# Varying a minibinder against a bacterial ABM domain protein

The target is a bacterial ABM domain-containing protein: MIVRLWHGKTSTENAEAYMNYIMQTGVKDYRATPGNLNAQVWQKQEGDITHIWTVSWWVNIESIRAFAGKDYEKAKYYKEDKKYLLELEPTVQHYECFGEIR

The starting design is an 89-residue minibinder: GRLPMSEKQERWYVATVAFANYLLAELNDALDNGGSLELKREILRFMAKAARSYEGLRPYTTPEQVEVGRAFIARAKELKRRFKEQLAQ

A model of the two together, with the target as the first chain:
Amino acid sequence: MIVRLWHGKTSTENAEAYMNYIMQTGVKDYRATPGNLNAQVWQKQEGDITHIWTVSWWVNIESIRAFAGKDYEKAKYYKEDKKYLLELEPTVQHYECFGEIR
Amino acid sequence: GRLPMSEKQERWYVATVAFANYLLAELNDALDNGGSLELKREILRFMAKAARSYEGLRPYTTPEQVEVGRAFIARAKELKRRFKEQLAQ
Repeated sequence: MIVRLWHGKTSTENAEAYMNYIMQTGVKDYRATPGNLNAQVWQKQEGDITHIWTVSWWVNIESIRAFAGKDYEKAKYYKEDKKYLLELEPTVQHYECFGEIR
Repeated sequence: GRLPMSEKQERWYVATVAFANYLLAELNDALDNGGSLELKREILRFMAKAARSYEGLRPYTTPEQVEVGRAFIARAKELKRRFKEQLAQ
């Protein structure tokens, strides 16, 4: 089982609007992809900046390629991400995950 | 008539096959080794998702690829029957 971890930062003022946006874009697309087992958004406010992670669980790398393409380590961005994100990280992290889901 | 499969649809087909095989193995293990009721229900929900993915890919798949999907459905039905039998005990 593989975990895909994407990280971004917004202004704290924009964090709620961005959360709503990614729930309808990236998270929706995660959940639609065959082999996706779960998808969550984690956030942590640090003053005027809010950190946001999308955390997704996948049966294998092939399932992630169905979402992200052949170069699955590259981050996938949607049209309006630039309006919210303070920076666009070019890659995402992947981890082997052992143990029961849920 | 089969429609041309894009590179994206090819990746989705490969992912669907891998997902289906994973789910069959997980449900078979849960039935054999006393997996929880909630785990078995969850795997069955994911099997429905895999079946919908095969159905969405049907216009783009070869006869051999359609048969892979049909074999999955047949095996999933067998395992669902075993699950129902365990519930009745």

The site takes in two stretches of helix and loop on the target, Arg31 to Leu37 and Val59 to Gly69, along with the terminal Arg102. The binder's first helix meets it through Arg11, Trp12, Val14, Phe19 and Tyr22, and its second through Glu42, Phe46 and Lys49. Each round makes one mutation in the current lead, the best design so far. All structures and binding effects here come from computation, not measurement.

1. Is the Arg11Tyr variant worse at binding than the starting design? Yes, it is predicted to be far worse. On the binder's first helix, Arg11 hydrogen-bonds to the backbone of target Arg65 and rests against that residue and Gly69. With tyrosine, the binder cannot be placed reliably, so there are no new contacts to interpret. Arginine stays.

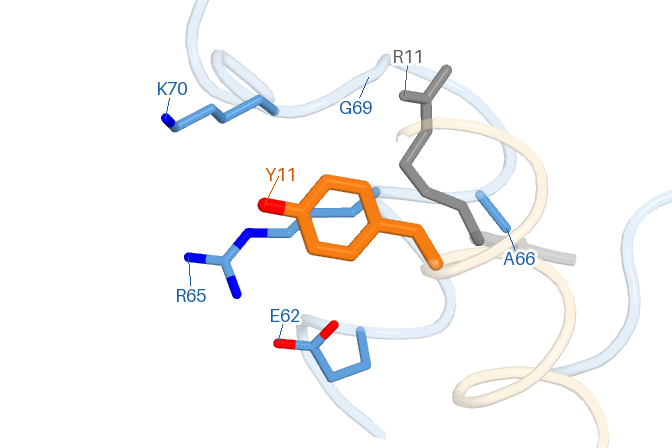
Arg11Tyr near target Glu62, Arg65, Ala66, Gly69 and Lys70, with the old side chain gray, the new one orange and target residues blue. These views use one predicted model apiece and draw its polar contacts as dashes; the text goes by what most predictions agree on, which may be fewer bonds.

2. Does Leu39Tyr raise, lower or preserve binding? It raises predicted binding by a wide margin. Leu39, on the second helix, has no steady contact with the target, whereas tyrosine lies against target Arg102. Binder Glu26 also gains a salt bridge to Arg102, and binder Lys49 meets target Ala32. An aromatic ring suits arginine's flat, charged end, which may help hold the target's tail in place. This variant becomes the current lead.

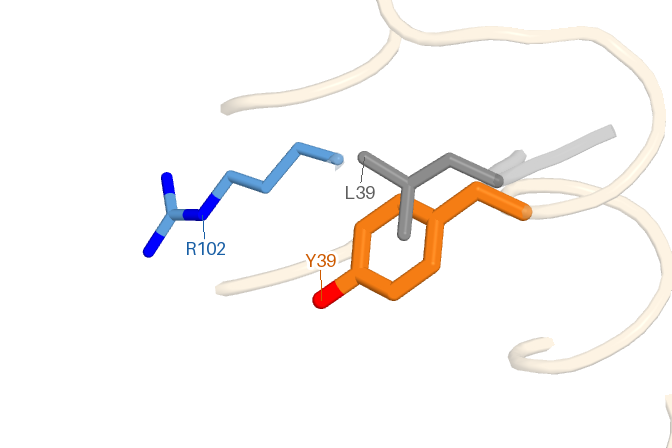
Leu39Tyr beside target Arg102.

3. With Tyr39 in place, would Arg11Tyr make the binder hold on more firmly? No, less firmly, by the prediction. This time the ring settles against target Arg65, Ala66, Gly69 and Lys70, but arginine's hydrogen bond to the Arg65 backbone is gone. Touching more residues apparently does not repay that loss, and Arg11 remains.

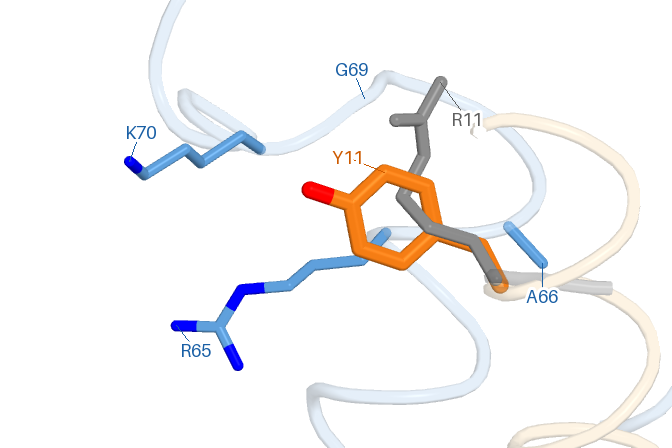
Arg11Tyr with target Arg65, Ala66, Gly69 and Lys70.

4. Does Glu42Arg compromise binding? No, it is predicted to strengthen it. In the current lead, Glu42 on the second helix no longer has a steady partner on the target. Arginine reaches the backbone of target Leu37 and forms a hydrogen bond, plausibly because it is longer and can donate to a carbonyl oxygen, as glutamate cannot. Arg42 joins Tyr39 in the current lead.

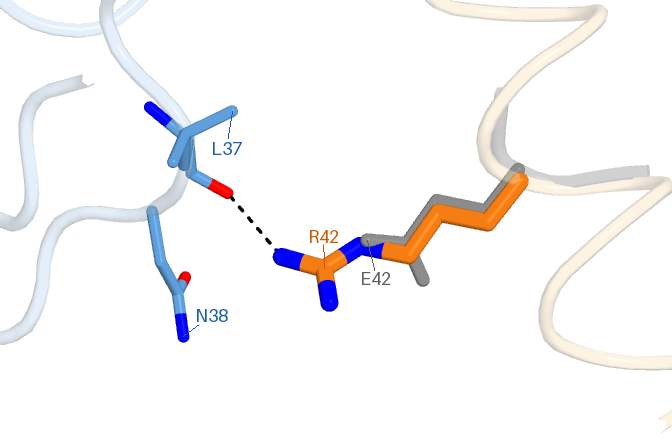
Glu42Arg beside target Leu37 and Asn38.

5. Does Arg42His help, hurt or make no difference? It hurts predicted binding. Histidine only grazes target Leu37 and seems too short to keep the backbone hydrogen bond. Farther along the helix, binder Lys49 loses its contact with target Ala32 and its bond to the Thr33 backbone. The current lead keeps Arg42.

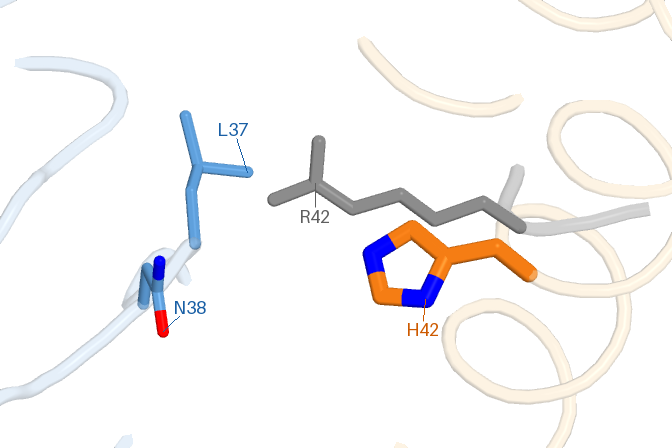
Arg42His beside target Leu37 and Asn38.

6. Is binding up, down or flat after Ala18Asp? Up, as computed. Ala18, on the first helix, hardly reaches target Asn60, while aspartate hydrogen-bonds to it. A carboxylate is a good acceptor for asparagine's amide, so the gain probably comes from giving this polar loop residue a partner. Binder Ala15 also comes to rest against target Ser63. Asp18 is carried forward with Tyr39 and Arg42.

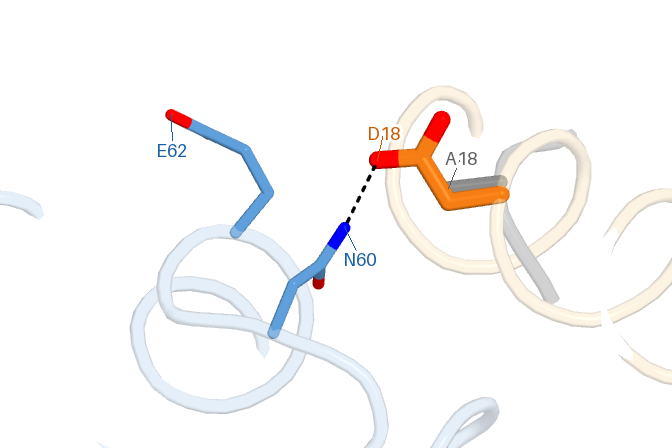
Ala18Asp with target Asn60 and Glu62.

7. Is the Trp12Asn variant a poorer binder than the current lead? Yes, it is predicted to be much poorer. From the first helix, Trp12 spreads its double ring over target Ala32, Thr33, Pro34 and Ala66, bridging both stretches of the site. Small, polar asparagine merely brushes Pro34 and Ala66, likely leaving this mostly nonpolar patch uncovered. Trp12 stays.

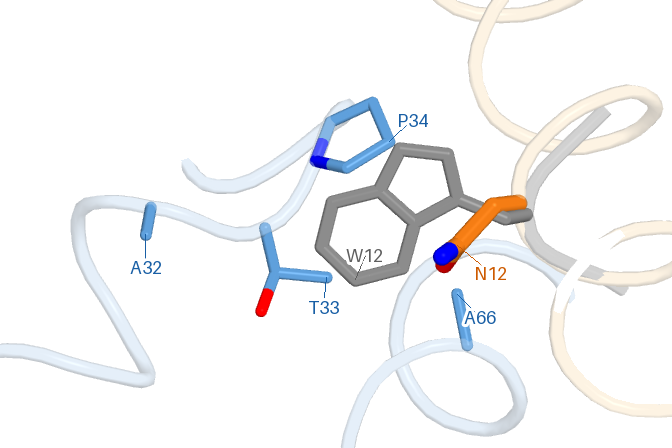
Trp12Asn with target Ala32, Thr33, Pro34 and Ala66.

8. Does Tyr22Lys raise, lower or preserve binding? It lowers modelled binding. The first-helix tyrosine sits against target Leu37 and Val59, hydrophobic residues that probably suit a ring better than a charge, and lysine only skims Val59 and Asn60. The binder also loses its Glu26 salt bridge, its Arg42 hydrogen bond and Ala15's contact with target Ser63, while its Lys8 comes near the like-charged target Lys76. The mutation is dropped.

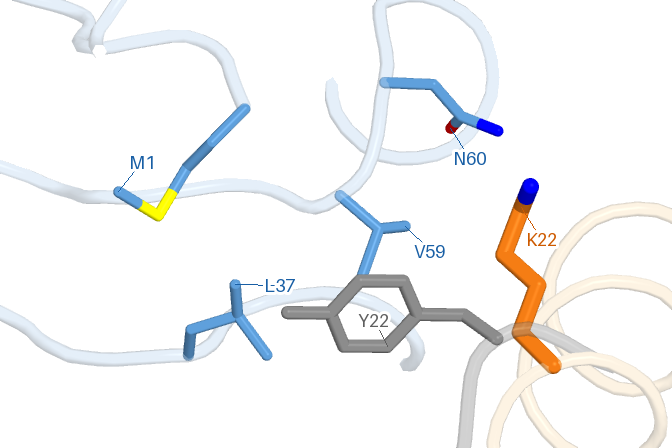
Tyr22Lys with target Met1, Leu37, Val59 and Asn60.

9. Would Trp12Tyr give the binder a firmer hold? No, the predicted hold is looser. Tyrosine keeps tryptophan's contacts with target Pro34 and Ala66 but gives up Ala32 and Thr33, and binder Lys49 lets go of those same two residues. The penalty is smaller than with asparagine, suggesting that a single ring does part of the job. Tryptophan is retained.

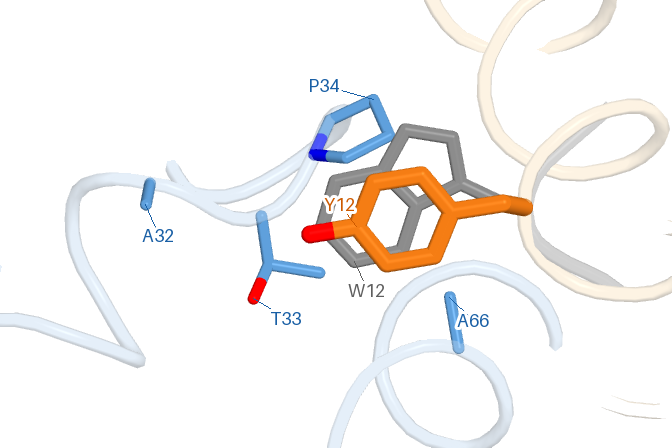
Trp12Tyr with target Ala32, Thr33, Pro34 and Ala66.

10. Does Arg42Lys compromise binding? No, predicted binding is about the same. Lysine trades the hydrogen bond to the target's Leu37 backbone for a salt bridge with target Glu100. Taken with rounds 4 and 5, this suggests that the position suits a long, positively charged side chain, which can find either partner. With no clear gain, the current lead keeps arginine.

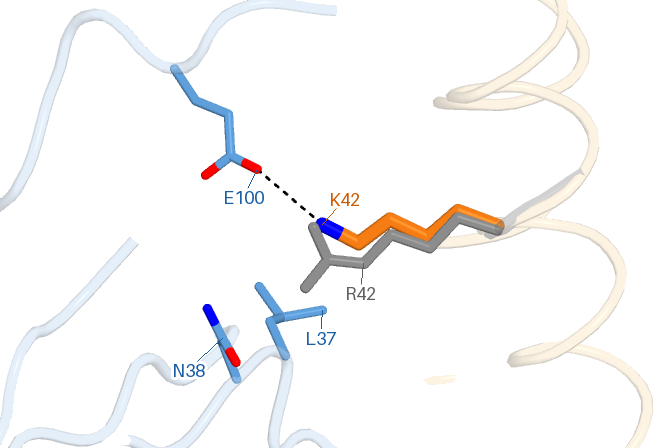
Arg42Lys with target Leu37, Asn38 and Glu100.

11. Is Thr16Leu helpful, harmful or neutral? Harmful, according to the prediction. Thr16, on the first helix, makes only glancing contact with target Pro34, and leucine presses against it. Binder Phe19 also gains target Leu37. However, binder Ala15 and Tyr22 lose target Pro34 and Leu37 respectively, the Asp18 hydrogen bond breaks, and binder Lys8 nears target Lys76. The extra bulk may shift how the helix sits, and Thr16 stays.

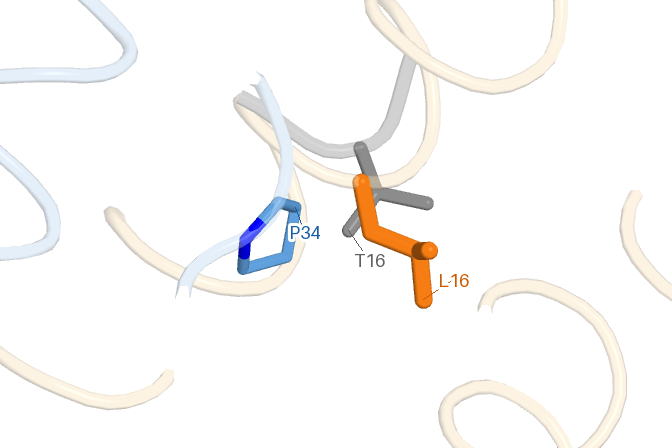
Thr16Leu beside target Pro34.

12. Up, down or flat: where does binding go after Phe46Tyr? Predicted binding goes down. Either ring on the second helix lies against target Leu37, and tyrosine adds a hydrogen bond to that residue's backbone. But binder Arg42 loses its own bond to the same backbone, so the hydroxyl may simply be displacing a better partner. Phe46 is kept.

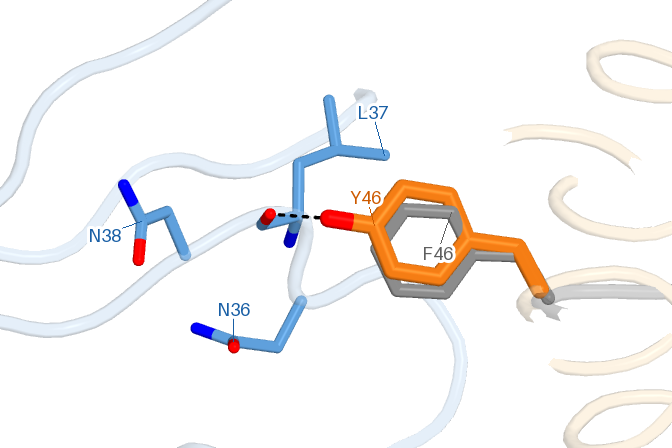
Phe46Tyr with target Asn36, Leu37 and Asn38.

13. Would the binder grip more tightly with Trp12Gly? No, it is expected to grip far less tightly. Glycine has no side chain, and tryptophan's broad footprint shrinks to a faint touch on target Pro34. Binder Thr16 gains contact with Pro34, but binder Arg11 loses target Gly69, and binder Ala15 loses Pro34 and Ser63. Lost packing is the likely cause, perhaps compounded by glycine's tendency to loosen helices. The current lead is unchanged.

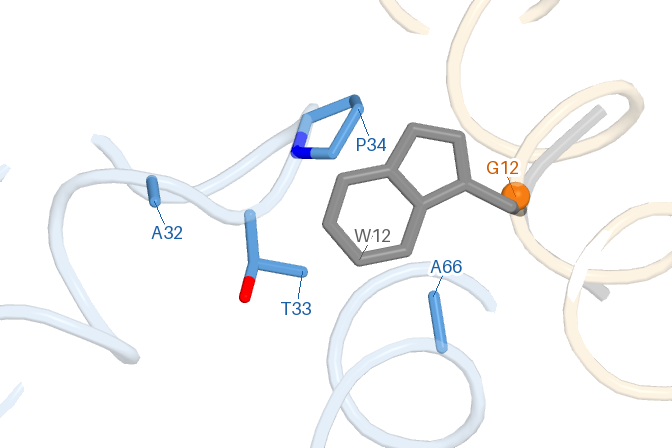
Trp12Gly with target Ala32, Thr33, Pro34 and Ala66.

14. Does Phe19Ile compromise binding? Yes, severely, in the prediction. Phe19, on the first helix, covers target Pro34, Gly35 and Val59, while isoleucine misses Pro34. Binder Lys49 also loses its bond to the target's Thr33 backbone, although binder Arg11 picks up target Ala66. Both side chains are hydrophobic, so the ring's reach and flat shape seem to matter. Phe19 remains.

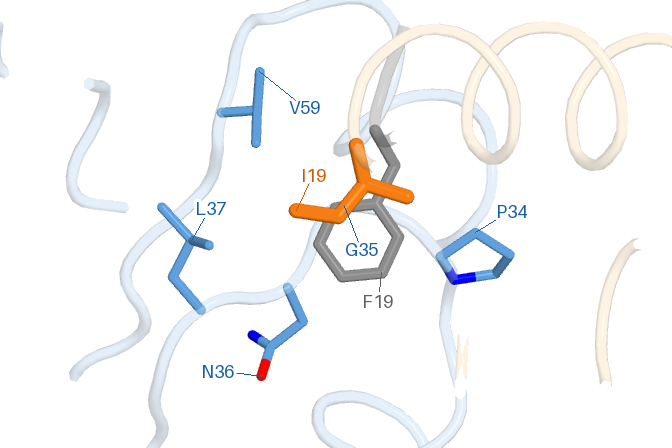
Phe19Ile with target Pro34, Gly35, Asn36, Leu37 and Val59.

15. Does Thr16Lys help, hurt or change nothing? It hurts computed binding. Like leucine, lysine makes fuller contact with target Pro34 than threonine does, and binder Phe19 gains target Leu37. Yet binder Arg11 and Asp18 lose their hydrogen bonds to the target, and binder Ala15 leaves target Ser63. Two chemically different, larger residues both cost the Asp18 bond, which points to size as the problem. Threonine stays.

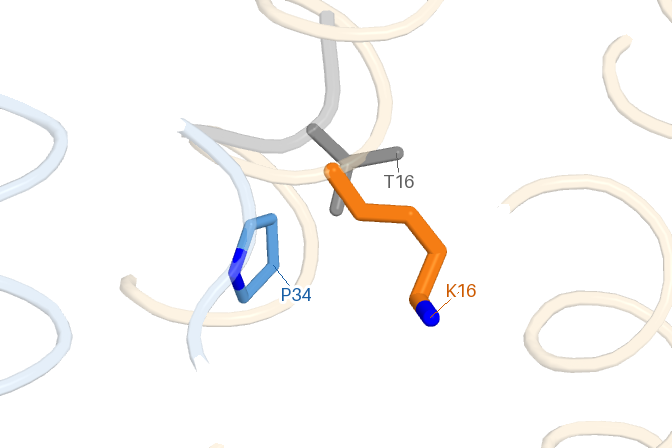
Thr16Lys beside target Pro34.

16. Is binding up, down or flat after Ser36Gln? Roughly flat, as modelled. Ser36 sits in a binder loop and scarcely meets target Arg102. Glutamine rests against target Ile101 and Arg102, and its backbone hydrogen-bonds to that of Arg102, while binder Lys49 loses contact with target Ala32. The contacts do not explain why these additions bring no benefit. The current lead keeps serine.

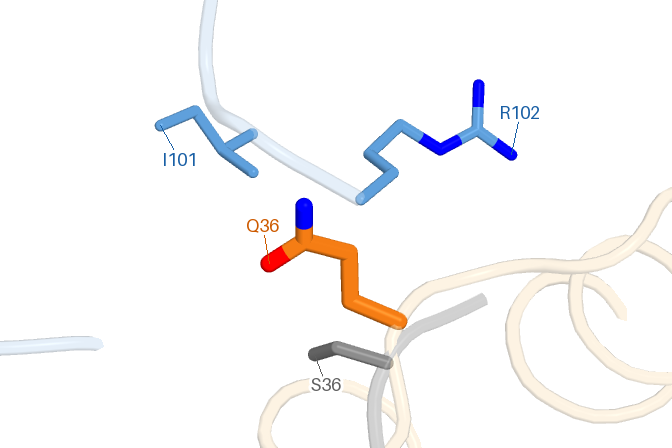
Ser36Gln with target Ile101 and Arg102.

17. Is the Lys49Tyr variant worse at binding than the current lead? Yes, it is predicted to be far worse. From the second helix, Lys49 hydrogen-bonds to the backbones of target Arg31 and Thr33 and leans on Ala32. Tyrosine finds no lasting contact. Lysine's flexible chain ends in an amino group that can serve several carbonyls at once, which a rigid ring probably cannot imitate. Lys49 stays.

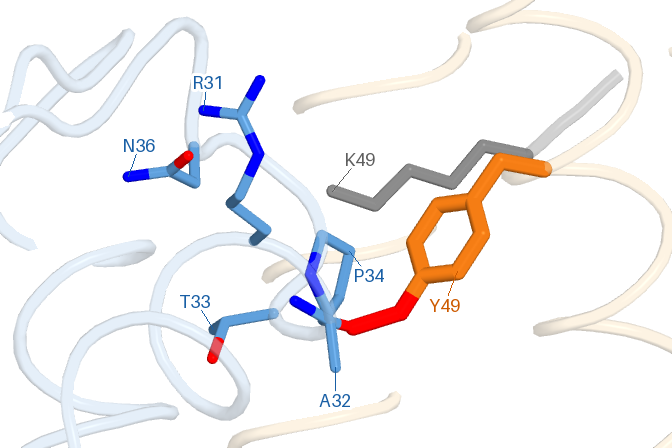
Lys49Tyr with target Arg31, Ala32, Thr33, Pro34 and Asn36.

The best design overall carries Leu39Tyr, Glu42Arg and Ala18Asp. Its interface is modelled with confidence, and it is predicted to bind far better than the start.

Its sequence is: GRLPMSEKQERWYVATVDFANYLLAELNDALDNGGSLEYKRRILRFMAKAARSYEGLRPYTTPEQVEVGRAFIARAKELKRRFKEQLAQ

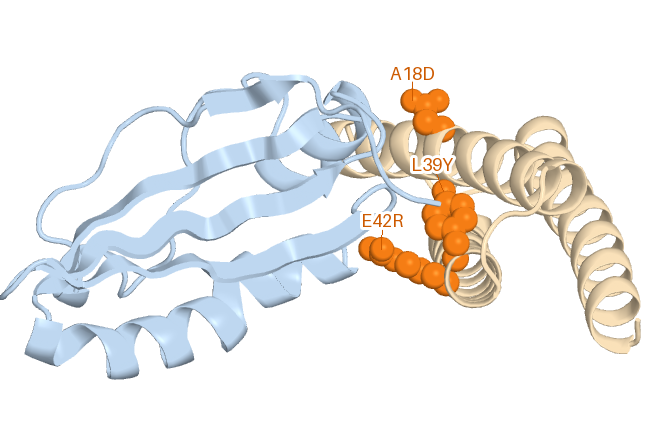
The final complex, with the target pale blue, the binder pale orange and the side chains that differ from the start as orange spheres.

So what does this target want from a binder? Over the nonpolar surface around target Pro34, Leu37 and Val59, the predictions favor aromatic side chains: tryptophan at binder position 12, phenylalanine at 19 and 46, and tyrosine at 22. They also favor tyrosine at 39, against target Arg102, which forms salt bridges with binder Glu26 and Asp29 in the final model.

Around those rings, the predictions favor polar side chains that reach specific partners. Binder Arg11 and Lys49 bond to the target's backbone, Asp18 pairs with target Asn60, and position 42 does about equally well with arginine or lysine.

The predictions argue against shrinking the aromatics at 12, 19 and 22, putting tyrosine in place of Arg11 or Lys49, enlarging Thr16 or adding a hydroxyl to Phe46. They favor new contacts that leave the existing ones, especially the hydrogen bonds, in place.